# Editing an antibody Fv against a peptidase M15A domain

The target is Peptidase M15A C-terminal domain-containing protein, possibly one domain of it: MLNKYFKRKEFACRCGCGTSTVDAELLQVVTDVREHFGVPVVITSGHRCAKHNANVGGAKNSMHLTGKAADIKVQGITPYRVWSYLTARYPNRYGIGSYQNFTHIDVRDGCARW

The starting Fv, with each chain numbered sequentially: VH: QVQLQQSGPELVRPGVSVKISCKGSGYDFTKYLMHWVKQSHAKSLEWIGVFAPVASGGNYNQKFKGRATMTVDKSSSTAYMELARLTSEDSAIYYCAREPPIPTVDPDSEYWGQGTSVTVSS VL: DIVLTQSPASLAVSLGQRATISCRASESLSTKYGSLLNWFQQKPGQPPKLLISAASTLQSGVPARFIGSGSGTDFSLNIHPVEEDDTAMYFCQQVMNLPFTFGGGTKLEIK

The predicted pose of the binder on its target:
């Protein structure tokens, strides 16, 4: 277990190659989401190896390539609500994006919202 | 008293841009999300996007992405929505509306501006 | 995008009677914490006003004669008894997925 809530394998590259880097700051942010909503958080995409990132159309400099990003689902909570919470909690930090089926969070230097 | 005061009516020619303002008062402007909504003469409502003043960023309806630009001026507690390359189909009333970023026990947290009429004439 | 279909488009009701407005979604709006559908009232020359959130949660200051119900894809707004002040357009809105979308509206008139 990486902590009370998450195993390293939940962040593993979905191609099956075994890469599973998880940035400590990212883990703390995802853990905050888990504690705030009080329901399971599914990591739909964590670390992506270069091959997998290319195959899914990820950006060449994607934060997923270094284990600094996660796409998450919070059970019973819409991606927009997760986005709203993260935006209020981290008002001037991180990249946070709302998608139809998940919320993206990355621990970039700077602040971006989409 | 919470108030969202929008800029006055616009009459513009096709192909230009319009920038609508929405000044918030009576609350902490940076603690609420700001939505923009279009209402055409057919009475249909379309969501343009949401902007987080605190983070100076937001999410756009794909239909308006690349034409609509949402910004804020925190020092004046004013939100802006700029719509580019206007056509007659953009003639509508445009609203700003605030939303708390975290659902609260106060069900009265949503407020709307009075609307800004935009007319695109040939 | 989630499509919301309202019916009827127009409704004329006598004072004191019941008005029923239907909203049907192209996808389920249900979660285990409720249904993500709002109802708005819009009087002539005014912005929309939120009446009901989460399909059935009445907003502060809204009379109890406004009753929202439904789940899944089928929702309704009931107004009983109808009063003269209820002359307005009514819109449903889904907040399940971005982009948020609205129904086409229902005009309520008092006979």
């Amino acid at each position: 277990m990486l902590n009370k809530y998450f195993k390293r394998k939940e962040f593993a590259c979905r191609c099956g190659c075994g890469t599973s880097t998880v940035d400590a700051e990212l883990l703390q942010v995802v853990t905050d989401v888990r504690e705030h909503f009080g329901v399971p958080v599914v990591i739909t995409s964590g670390h992506r190896c270069a091959k997998h990132n290319a195959n899914v159309g990820g950006a060449k400099n994607s934060m997923h390539l270094t284990g600094k990003a996660a796409d998450i689902k919070v059970q019973g909570i819409t991606p927009y609500r997760v986005w709203s919470y993260l935006t209020a909690r981290y008002p001037n930090r991180y990249g946070i994006g709302s998608y139809q089926n998940f919320t993206h969070i990355d621990v970039r230097d700077g602040c971006a919202r989409w | 008293q919470v108030q969202l005061q929008q800029s006055g009516p616009e009459l513009v020619r096709p192909g230009v841009s319009v920038k609508i303002s929405c000044k918030g008062s009576g609350y902490d402007f940076t603690k609420y999300l700001m939505h923009w909504v279009k209402q055409s003469h057919a009475k249909s409502l379309e969501w343009i996007g949401v902007f987080a003043p605190v983070a100076s960023g937001g999410n756009y309806n794909q239909k308006f992405k690349g034409r609509a630009t949402m910004t804020v001026d925190k020092s004046s507690s004013t939100a802006y929505m700029e719509l580019a390359r206007l056509t007659s189909e953009d003639s509508a009333i445009y609203y700003c509306a605030r939303e708390p970023p975290i659902p609260t026990v106060d069900p009265d947290s949503e407020y709307w501006g009075q609307g800004t009429s935009v007319t695109v004439s040939s | 995008d989630i499509v919301l279909t309202q019916s009827p488009a127009s409704l004329a009701v006598s004072l004191g009677q019941r008005a029923t407005i239907s909203c049907r979604a192209s996808e389920s709006l249900s979660t285990k914490y409720g249904s993500l559908l709002n109802w708005f009232q819009q009087k002539p020359g005014q912005p929309p006003k939120l009446l009901i959130s989460a399909a059935s949660t009445l907003q502060s200051g809204v009379p109890a004669r406004f009753i929202g119900s439904g789940s899944g894809t089928d929702f309704s707004l009931n107004i009983h008894p109808v009063e003269e002040d209820d002359t307005a357009m009514y819109f449903c809105q889904q907040v399940m997925n971005l982009p948020f979308t609205f129904g086409g509206g229902t005009k309520l008139e008092i006979k």

All structures and binding outcomes here are computer predictions, not measurements.

## Mutant 1

H: and L: mark the binder's heavy and light chains; unprefixed residues are the target's. What is the predicted binding consequence of H:G58F, H:N59T and H:P101V?

Result: Decline, predicted to be large.

In the parent, CDR-H2's H:Gly58 grazes Trp83, Arg113 and Trp114, while H:Asn59 hydrogen-bonds to the Ser98 backbone and packs against Trp114. In CDR-H3, H:Pro101 rests on Ala88. The mutant has no reliable pose, and no single edit can be blamed.

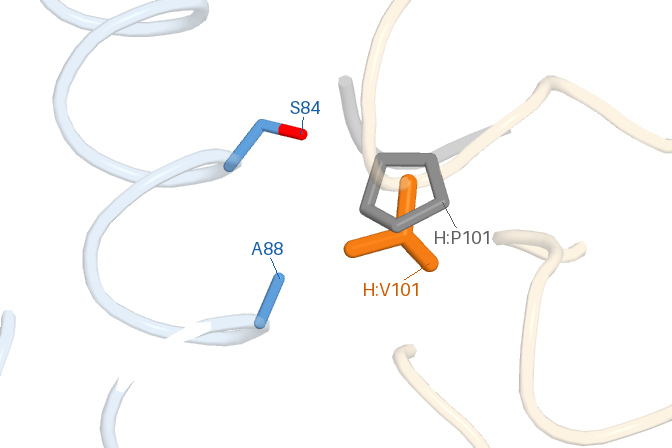
H:P101V near Ser84 and Ala88, with the old side chain gray, the new one orange and target residues blue. Dashes in these pictures mark polar contacts in a single prediction; only those that persist from model to model count as bonds in the text.

## Mutant 2

Does H:E99M make this a better or a worse binder?

Result: A far worse binder, as predicted.

H:Glu99 in CDR-H3 packs against Tyr80, hydrogen-bonds to it and forms a salt bridge with Arg81. Methionine has similar reach but no carboxylate, which probably explains why the mutant finds no dependable pose.

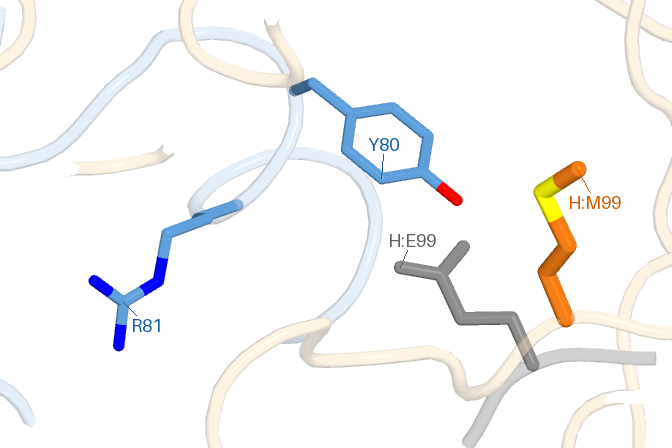
H:E99M with Tyr80 and Arg81.

## Mutant 3

What is your best estimate: does H:V54T strengthen, weaken or preserve binding?

Result: Weakens it greatly, by this estimate.

Valine and threonine both pack against Pro91 from CDR-H2, so the contacts do not explain the drop. Swapping a methyl for a hydroxyl may be costly beside a nonpolar ring.

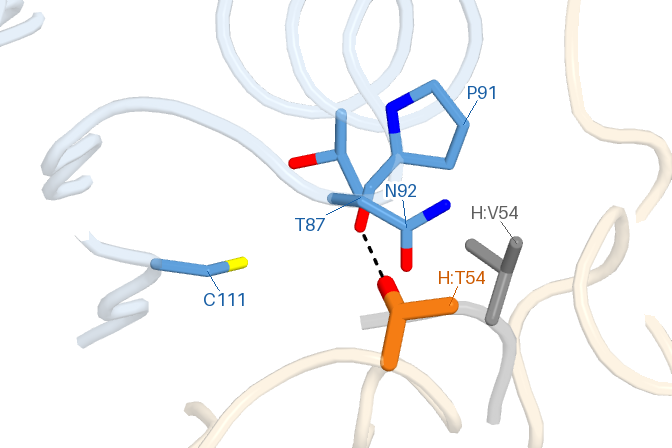
H:V54T with Thr87, Pro91, Asn92 and Cys111.

## Mutant 4

Do H:V54R, H:E99G, H:P103R and L:F100Y weaken or strengthen binding?

Result: They weaken predicted binding sharply.

In the parent, H:Val54 meets Pro91, H:Glu99 holds Tyr80 and Arg81, H:Pro103 lies against Arg81, and CDR-L3's L:Phe100 packs on Tyr80. No convincing pose remains. Removing an acid and adding an arginine near Arg81 plausibly creates repulsion, though the edits are not separated.

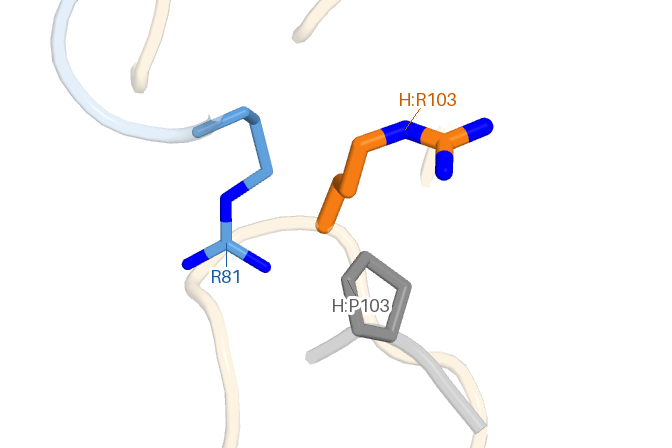
H:P103R beside Arg81, overlaid on the parent's pose.

## Mutant 5

What is the binding consequence of H:S56G?

Result: Improvement, according to the prediction.

Neither residue makes a steady target contact from this CDR-H2 position. Glycine may let the loop adopt a more comfortable backbone shape. This mutant becomes the parent.

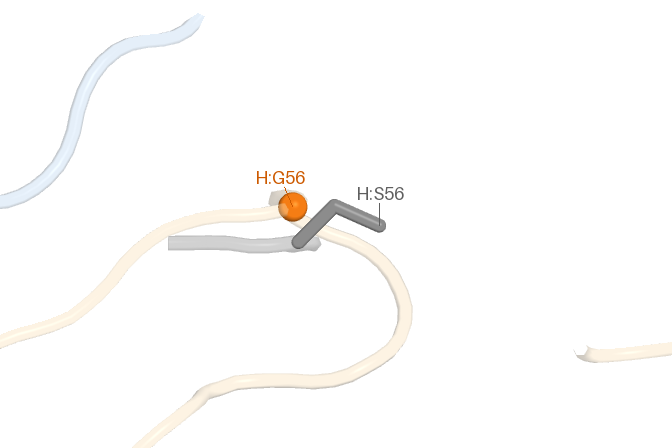
H:S56G, with no target residue close enough to draw.

## Mutant 6

Would you expect a better or a worse binder from L:Y33F?

Result: A much worse binder in the model.

L:Tyr33 in CDR-L1 packs against Val39 and Gly76. With its hydroxyl gone, the pose shifts: L:Phe33 lies against Ser98 instead, and H:Val54 loses its packing on Asn92. The contacts do not reveal why so small an edit moves the binder.

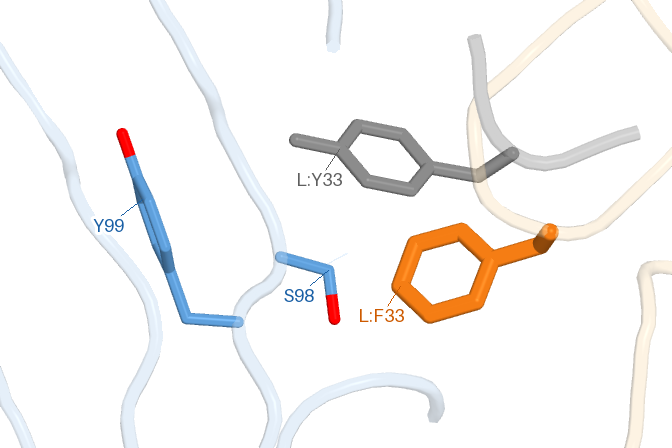
L:Y33F near Ser98 and Tyr99, with the parent overlaid on the new pose.

## Mutant 7

By your estimate, does H:G58P strengthen, weaken or preserve binding?

Result: Weakens it severely, by this estimate.

H:Gly58 just brushes Trp83, Arg113 and Trp114; with proline, no trustworthy pose emerges. The position may need glycine's small size or its backbone freedom, and proline removes both.

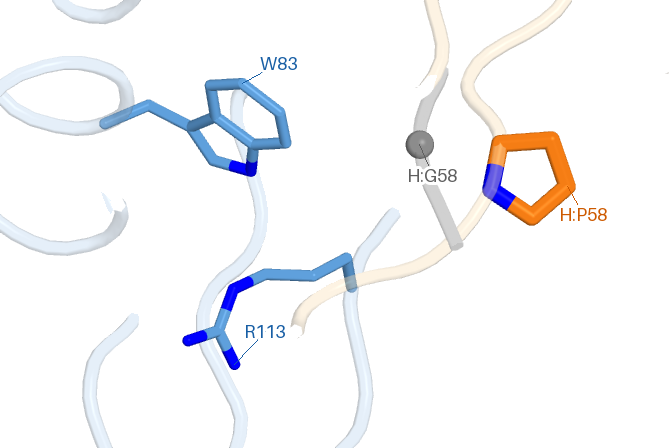
H:G58P near Trp83 and Arg113, overlaid on the parent's pose.

## Mutant 8

Do H:V50R, H:A55V, H:G58R and L:Y33K weaken or strengthen binding?

Result: They weaken computed binding greatly.

In the parent, H:Val50 packs on Trp83, H:Ala55 meets Arg113 and shares a backbone hydrogen bond with Pro91, H:Gly58 skims the nearby surface, and L:Tyr33 covers Val39 and Gly76. The mutant cannot be placed confidently. Crowding in CDR-H2 and positive charge near Arg113 are possible causes.

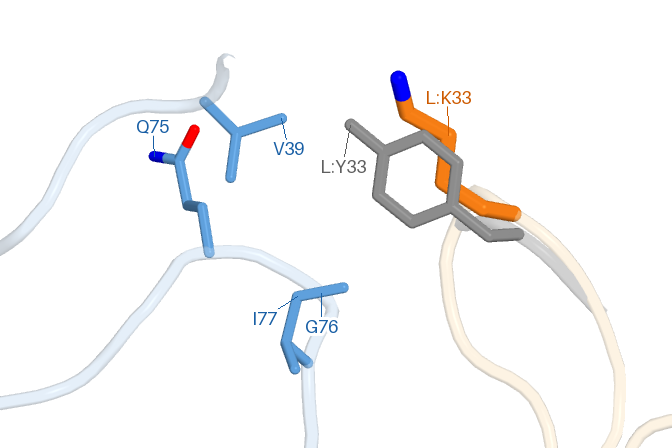
L:Y33K near Val39, Gln75, Gly76 and Ile77, overlaid on the parent's pose.

## Mutant 9

What follows for binding from H:G58I, H:N59Q, H:P101G and L:L36Y?

Result: Decline, and a steep one in the model.

Of the four original residues, only H:Asn59 packs firmly, against Trp114. H:Pro101 grazes Ala88, and CDR-L1's L:Leu36 grazes Thr78. Again no reliable pose forms, as with every replacement of H:Gly58 so far, although the other edits may contribute.

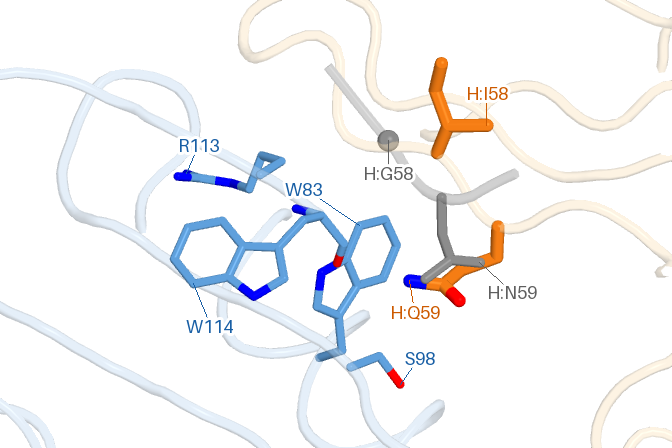
H:N59Q and H:G58I with Trp83, Ser98, Arg113 and Trp114.

## Mutant 10

Do H:M34I, L:K32E, L:L36E and L:N97S make a better or a worse binder?

Result: A better binder, as predicted.

Where leucine only brushed Thr78, L:Glu36 packs against it and forms a salt bridge with Arg81. L:Glu32 lightly touches Gly76 as well as Gln75, and unedited L:Thr31 gains packing and a hydrogen bond to the Gly76 backbone. L:Ser97 still just reaches Gln100, and H:Ile34, like methionine, makes no steady contact.

The charge pair is an attractive explanation, but it is not tested alone. All four edits pass into the new parent.

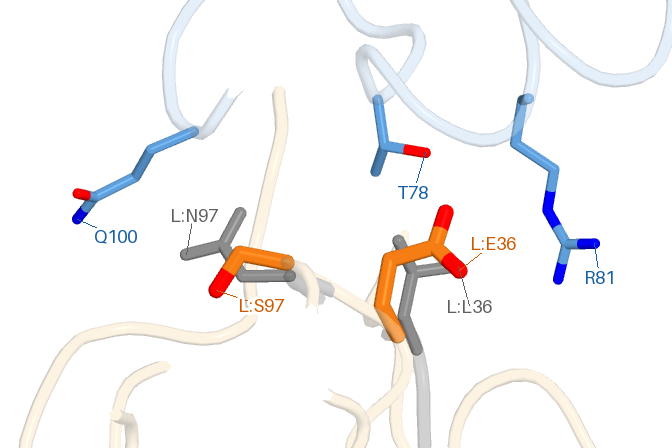
L:L36E and L:N97S with Thr78, Arg81 and Gln100.

## Mutant 11

What is your estimate for H:G57Q: stronger, weaker or preserved binding?

Result: Weaker, by this estimate.

H:Gly57 in CDR-H2 hardly reaches Arg113. Glutamine hydrogen-bonds to the Cys111 and Arg113 backbones and packs against Ala112 and Arg113, while H:Val50 gains packing on Trp83. These added contacts do not explain a decline; losing glycine may strain the loop.

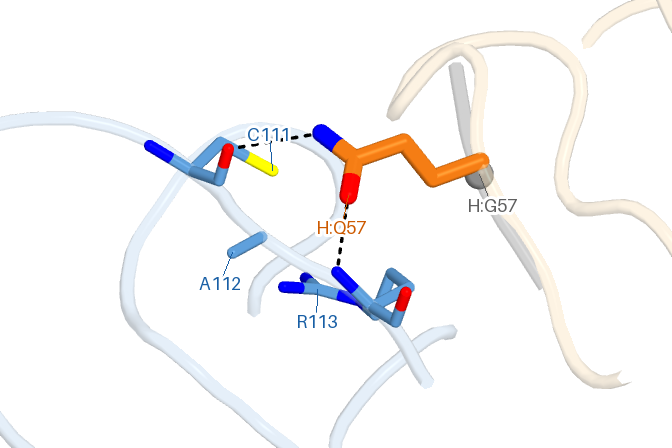
H:G57Q with Cys111, Ala112 and Arg113.

## Mutant 12

Do H:P101L, H:I102L and L:Y33F weaken or strengthen binding?

Result: They strengthen predicted binding.

H:Leu101 keeps proline's backbone hydrogen bond to Ser84 and extends its packing from Ala88 to Thr87. H:Leu102 reaches Tyr85 and Ala88, where isoleucine had no steady contact. The leucines seem to suit the nonpolar parts of this helix. L:Phe33 settles against Val39, Gly76 and Ile77, firming up tyrosine's light touch.

H:Asn59 regains its hydrogen bond to Ser98, while the H:Val54 contact with Asn92 and the H:Ala55 bond to Pro91 disappear. L:Y33F fared badly alone on an earlier parent, so its effect may depend on context. All three edits carry forward.

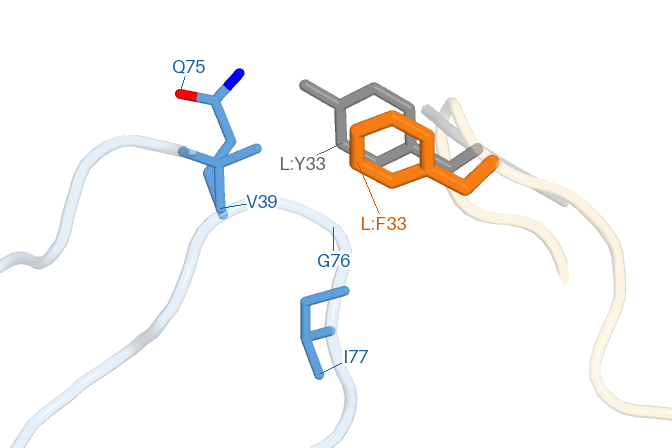
L:Y33F with Val39, Gln75, Gly76 and Ile77.

## Mutant 13

What is the binding consequence of H:L33D, H:A52G, H:L101F and L:L98N?

Result: Decline, computed to be large.

In the parent, CDR-H1's H:Leu33 packs on Trp83, H:Ala52 grazes Trp83 and Thr87, H:Leu101 lies along the helix, and L:Leu98 packs on Tyr80. The mutant lacks a credible pose. Trading two leucines for polar residues probably leaves the aromatic rings poorly covered.

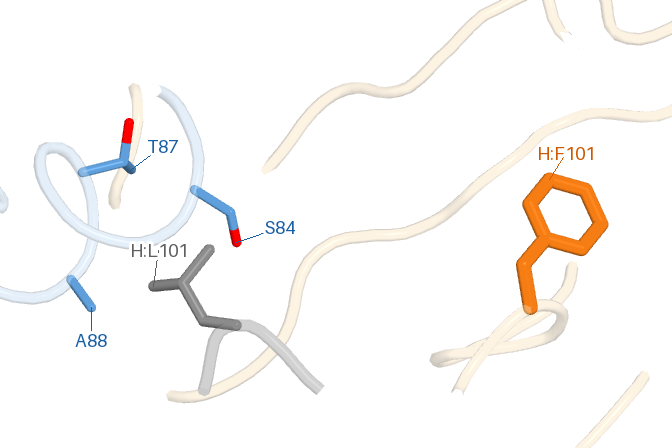
H:L101F near Ser84, Thr87 and Ala88, overlaid on the parent's pose.

## Mutant 14

Is the binder better or worse with H:T104E, H:V105N, H:D106L and L:G34E?

Result: Neither; predicted binding stays comparable.

None of the original residues contacts the target steadily. H:Glu104 now hydrogen-bonds to the target's His36 and L:Glu34 pairs with Arg81, while the other two stay clear. L:Glu32 trades a hydrogen bond to Gln75 for one to the Gly76 backbone. Arg81 already has an acidic partner, so another may add little. The parent stays.

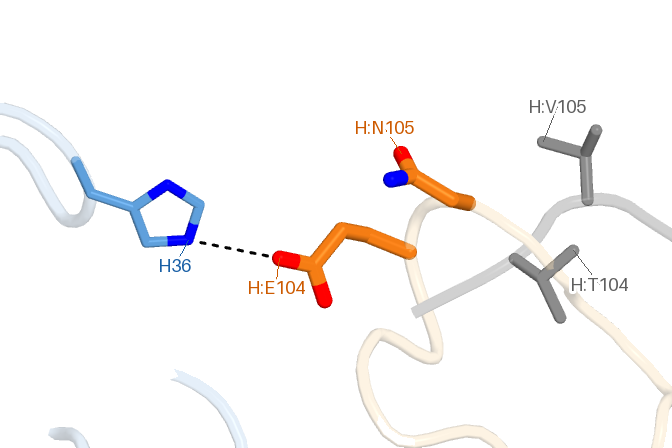
H:T104E and H:V105N with the target's His36, the parent overlaid on the new pose.

## Mutant 15

Would you estimate that H:E99T, H:L101F and L:F100Y strengthen, weaken or preserve binding?

Result: They weaken it greatly, by this estimate.

H:Thr99 loses glutamate's packing and hydrogen bond with Tyr80. H:His35 also loses its bond to Tyr80, and H:Leu102 leaves Ala88. H:Phe101 and L:Tyr100 keep their predecessors' contacts. Together with mutant 2, this points toward the loss of H:Glu99, without clearing the other edits.

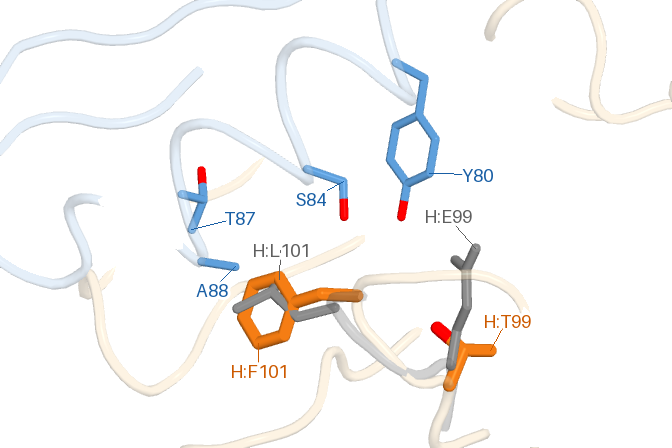
H:L101F and H:E99T with Tyr80, Ser84, Thr87 and Ala88.

## Mutant 16

Do H:L102I, H:D108Y, L:E36Y and L:M96Q weaken or strengthen binding?

Result: They weaken modelled binding.

H:Ile102 gives up the packing on Tyr85 and Ala88. L:Tyr36 keeps Thr78 and hydrogen-bonds to the Gly76 backbone, but loses the Arg81 salt bridge. H:Tyr108 remains out of contact, and L:Gln96 still grazes Thr78. Either lost interaction could account for the drop.

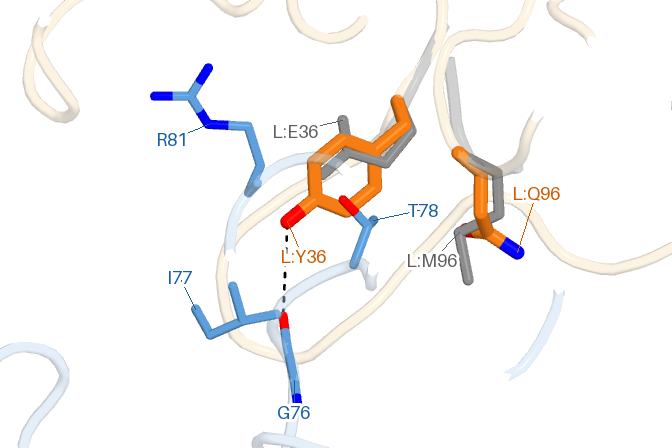
L:E36Y and L:M96Q with Gly76, Ile77, Thr78 and Arg81.

## Mutant 17

What do H:L33F, H:V50N, H:A55G and L:S97F do to binding?

Result: Decline, a large one by prediction.

H:Phe33 spreads from Trp83 onto Ser84 and Thr87, H:Asn50 turns a light touch on Tyr80 into a hydrogen bond, and L:Phe97 packs against Gln100. However, H:Gly55 loses the Arg113 packing, H:His35 loses its Tyr80 bond, and H:Asn59 releases Ser98 and Trp114. The new contacts appear to displace more valuable ones.

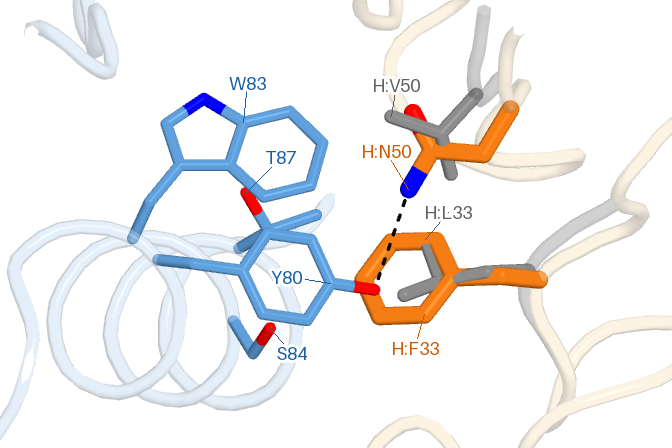
H:L33F and H:V50N with Tyr80, Trp83, Ser84 and Thr87.

## The best design

Mutant 12 is the best overall, with a confidently modelled interface and much better predicted binding than the start. It carries H:M34I, H:S56G, H:P101L, H:I102L, L:K32E, L:Y33F, L:L36E and L:N97S.

Its sequence: VH: QVQLQQSGPELVRPGVSVKISCKGSGYDFTKYLIHWVKQSHAKSLEWIGVFAPVAGGGNYNQKFKGRATMTVDKSSSTAYMELARLTSEDSAIYYCAREPLLPTVDPDSEYWGQGTSVTVSS VL: DIVLTQSPASLAVSLGQRATISCRASESLSTEFGSELNWFQQKPGQPPKLLISAASTLQSGVPARFIGSGSGTDFSLNIHPVEEDDTAMYFCQQVMSLPFTFGGGTKLEIK

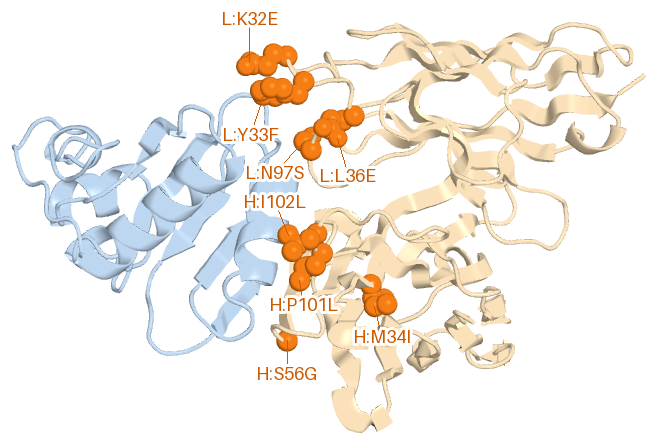
The final complex, with the target pale blue, the binder pale orange and side chains that differ from the start as orange spheres.

## What this target wants

The predictions favor a binder centered on the helix from Tyr80 to Ala88. Tyr80 takes hydrogen bonds from H:Glu99 and H:His35 and nonpolar packing from L:Leu98 and L:Phe100. Trp83 meets H:Leu33, and Arg81 pairs with an acid at L:36. Leucines at H:101 and H:102 cover Tyr85, Thr87 and Ala88. Several of these preferences rest on grouped edits.

On one flank, the predictions favor a compact CDR-H2: glycines at H:56 to H:58, H:Val54 against Pro91, H:Ala55 against Arg113, and H:Asn59 at Ser98 and Trp114. On the other, an aromatic ring at L:33 covers Val39, Gly76 and Ile77, beside polar L:Thr31 and L:Glu32.

They disfavor replacing H:Glu99, making H:54 polar, and adding side chains at H:57 or H:58. Extra contacts alone are a poor guide, especially when they cost the existing hydrogen bonds to Tyr80.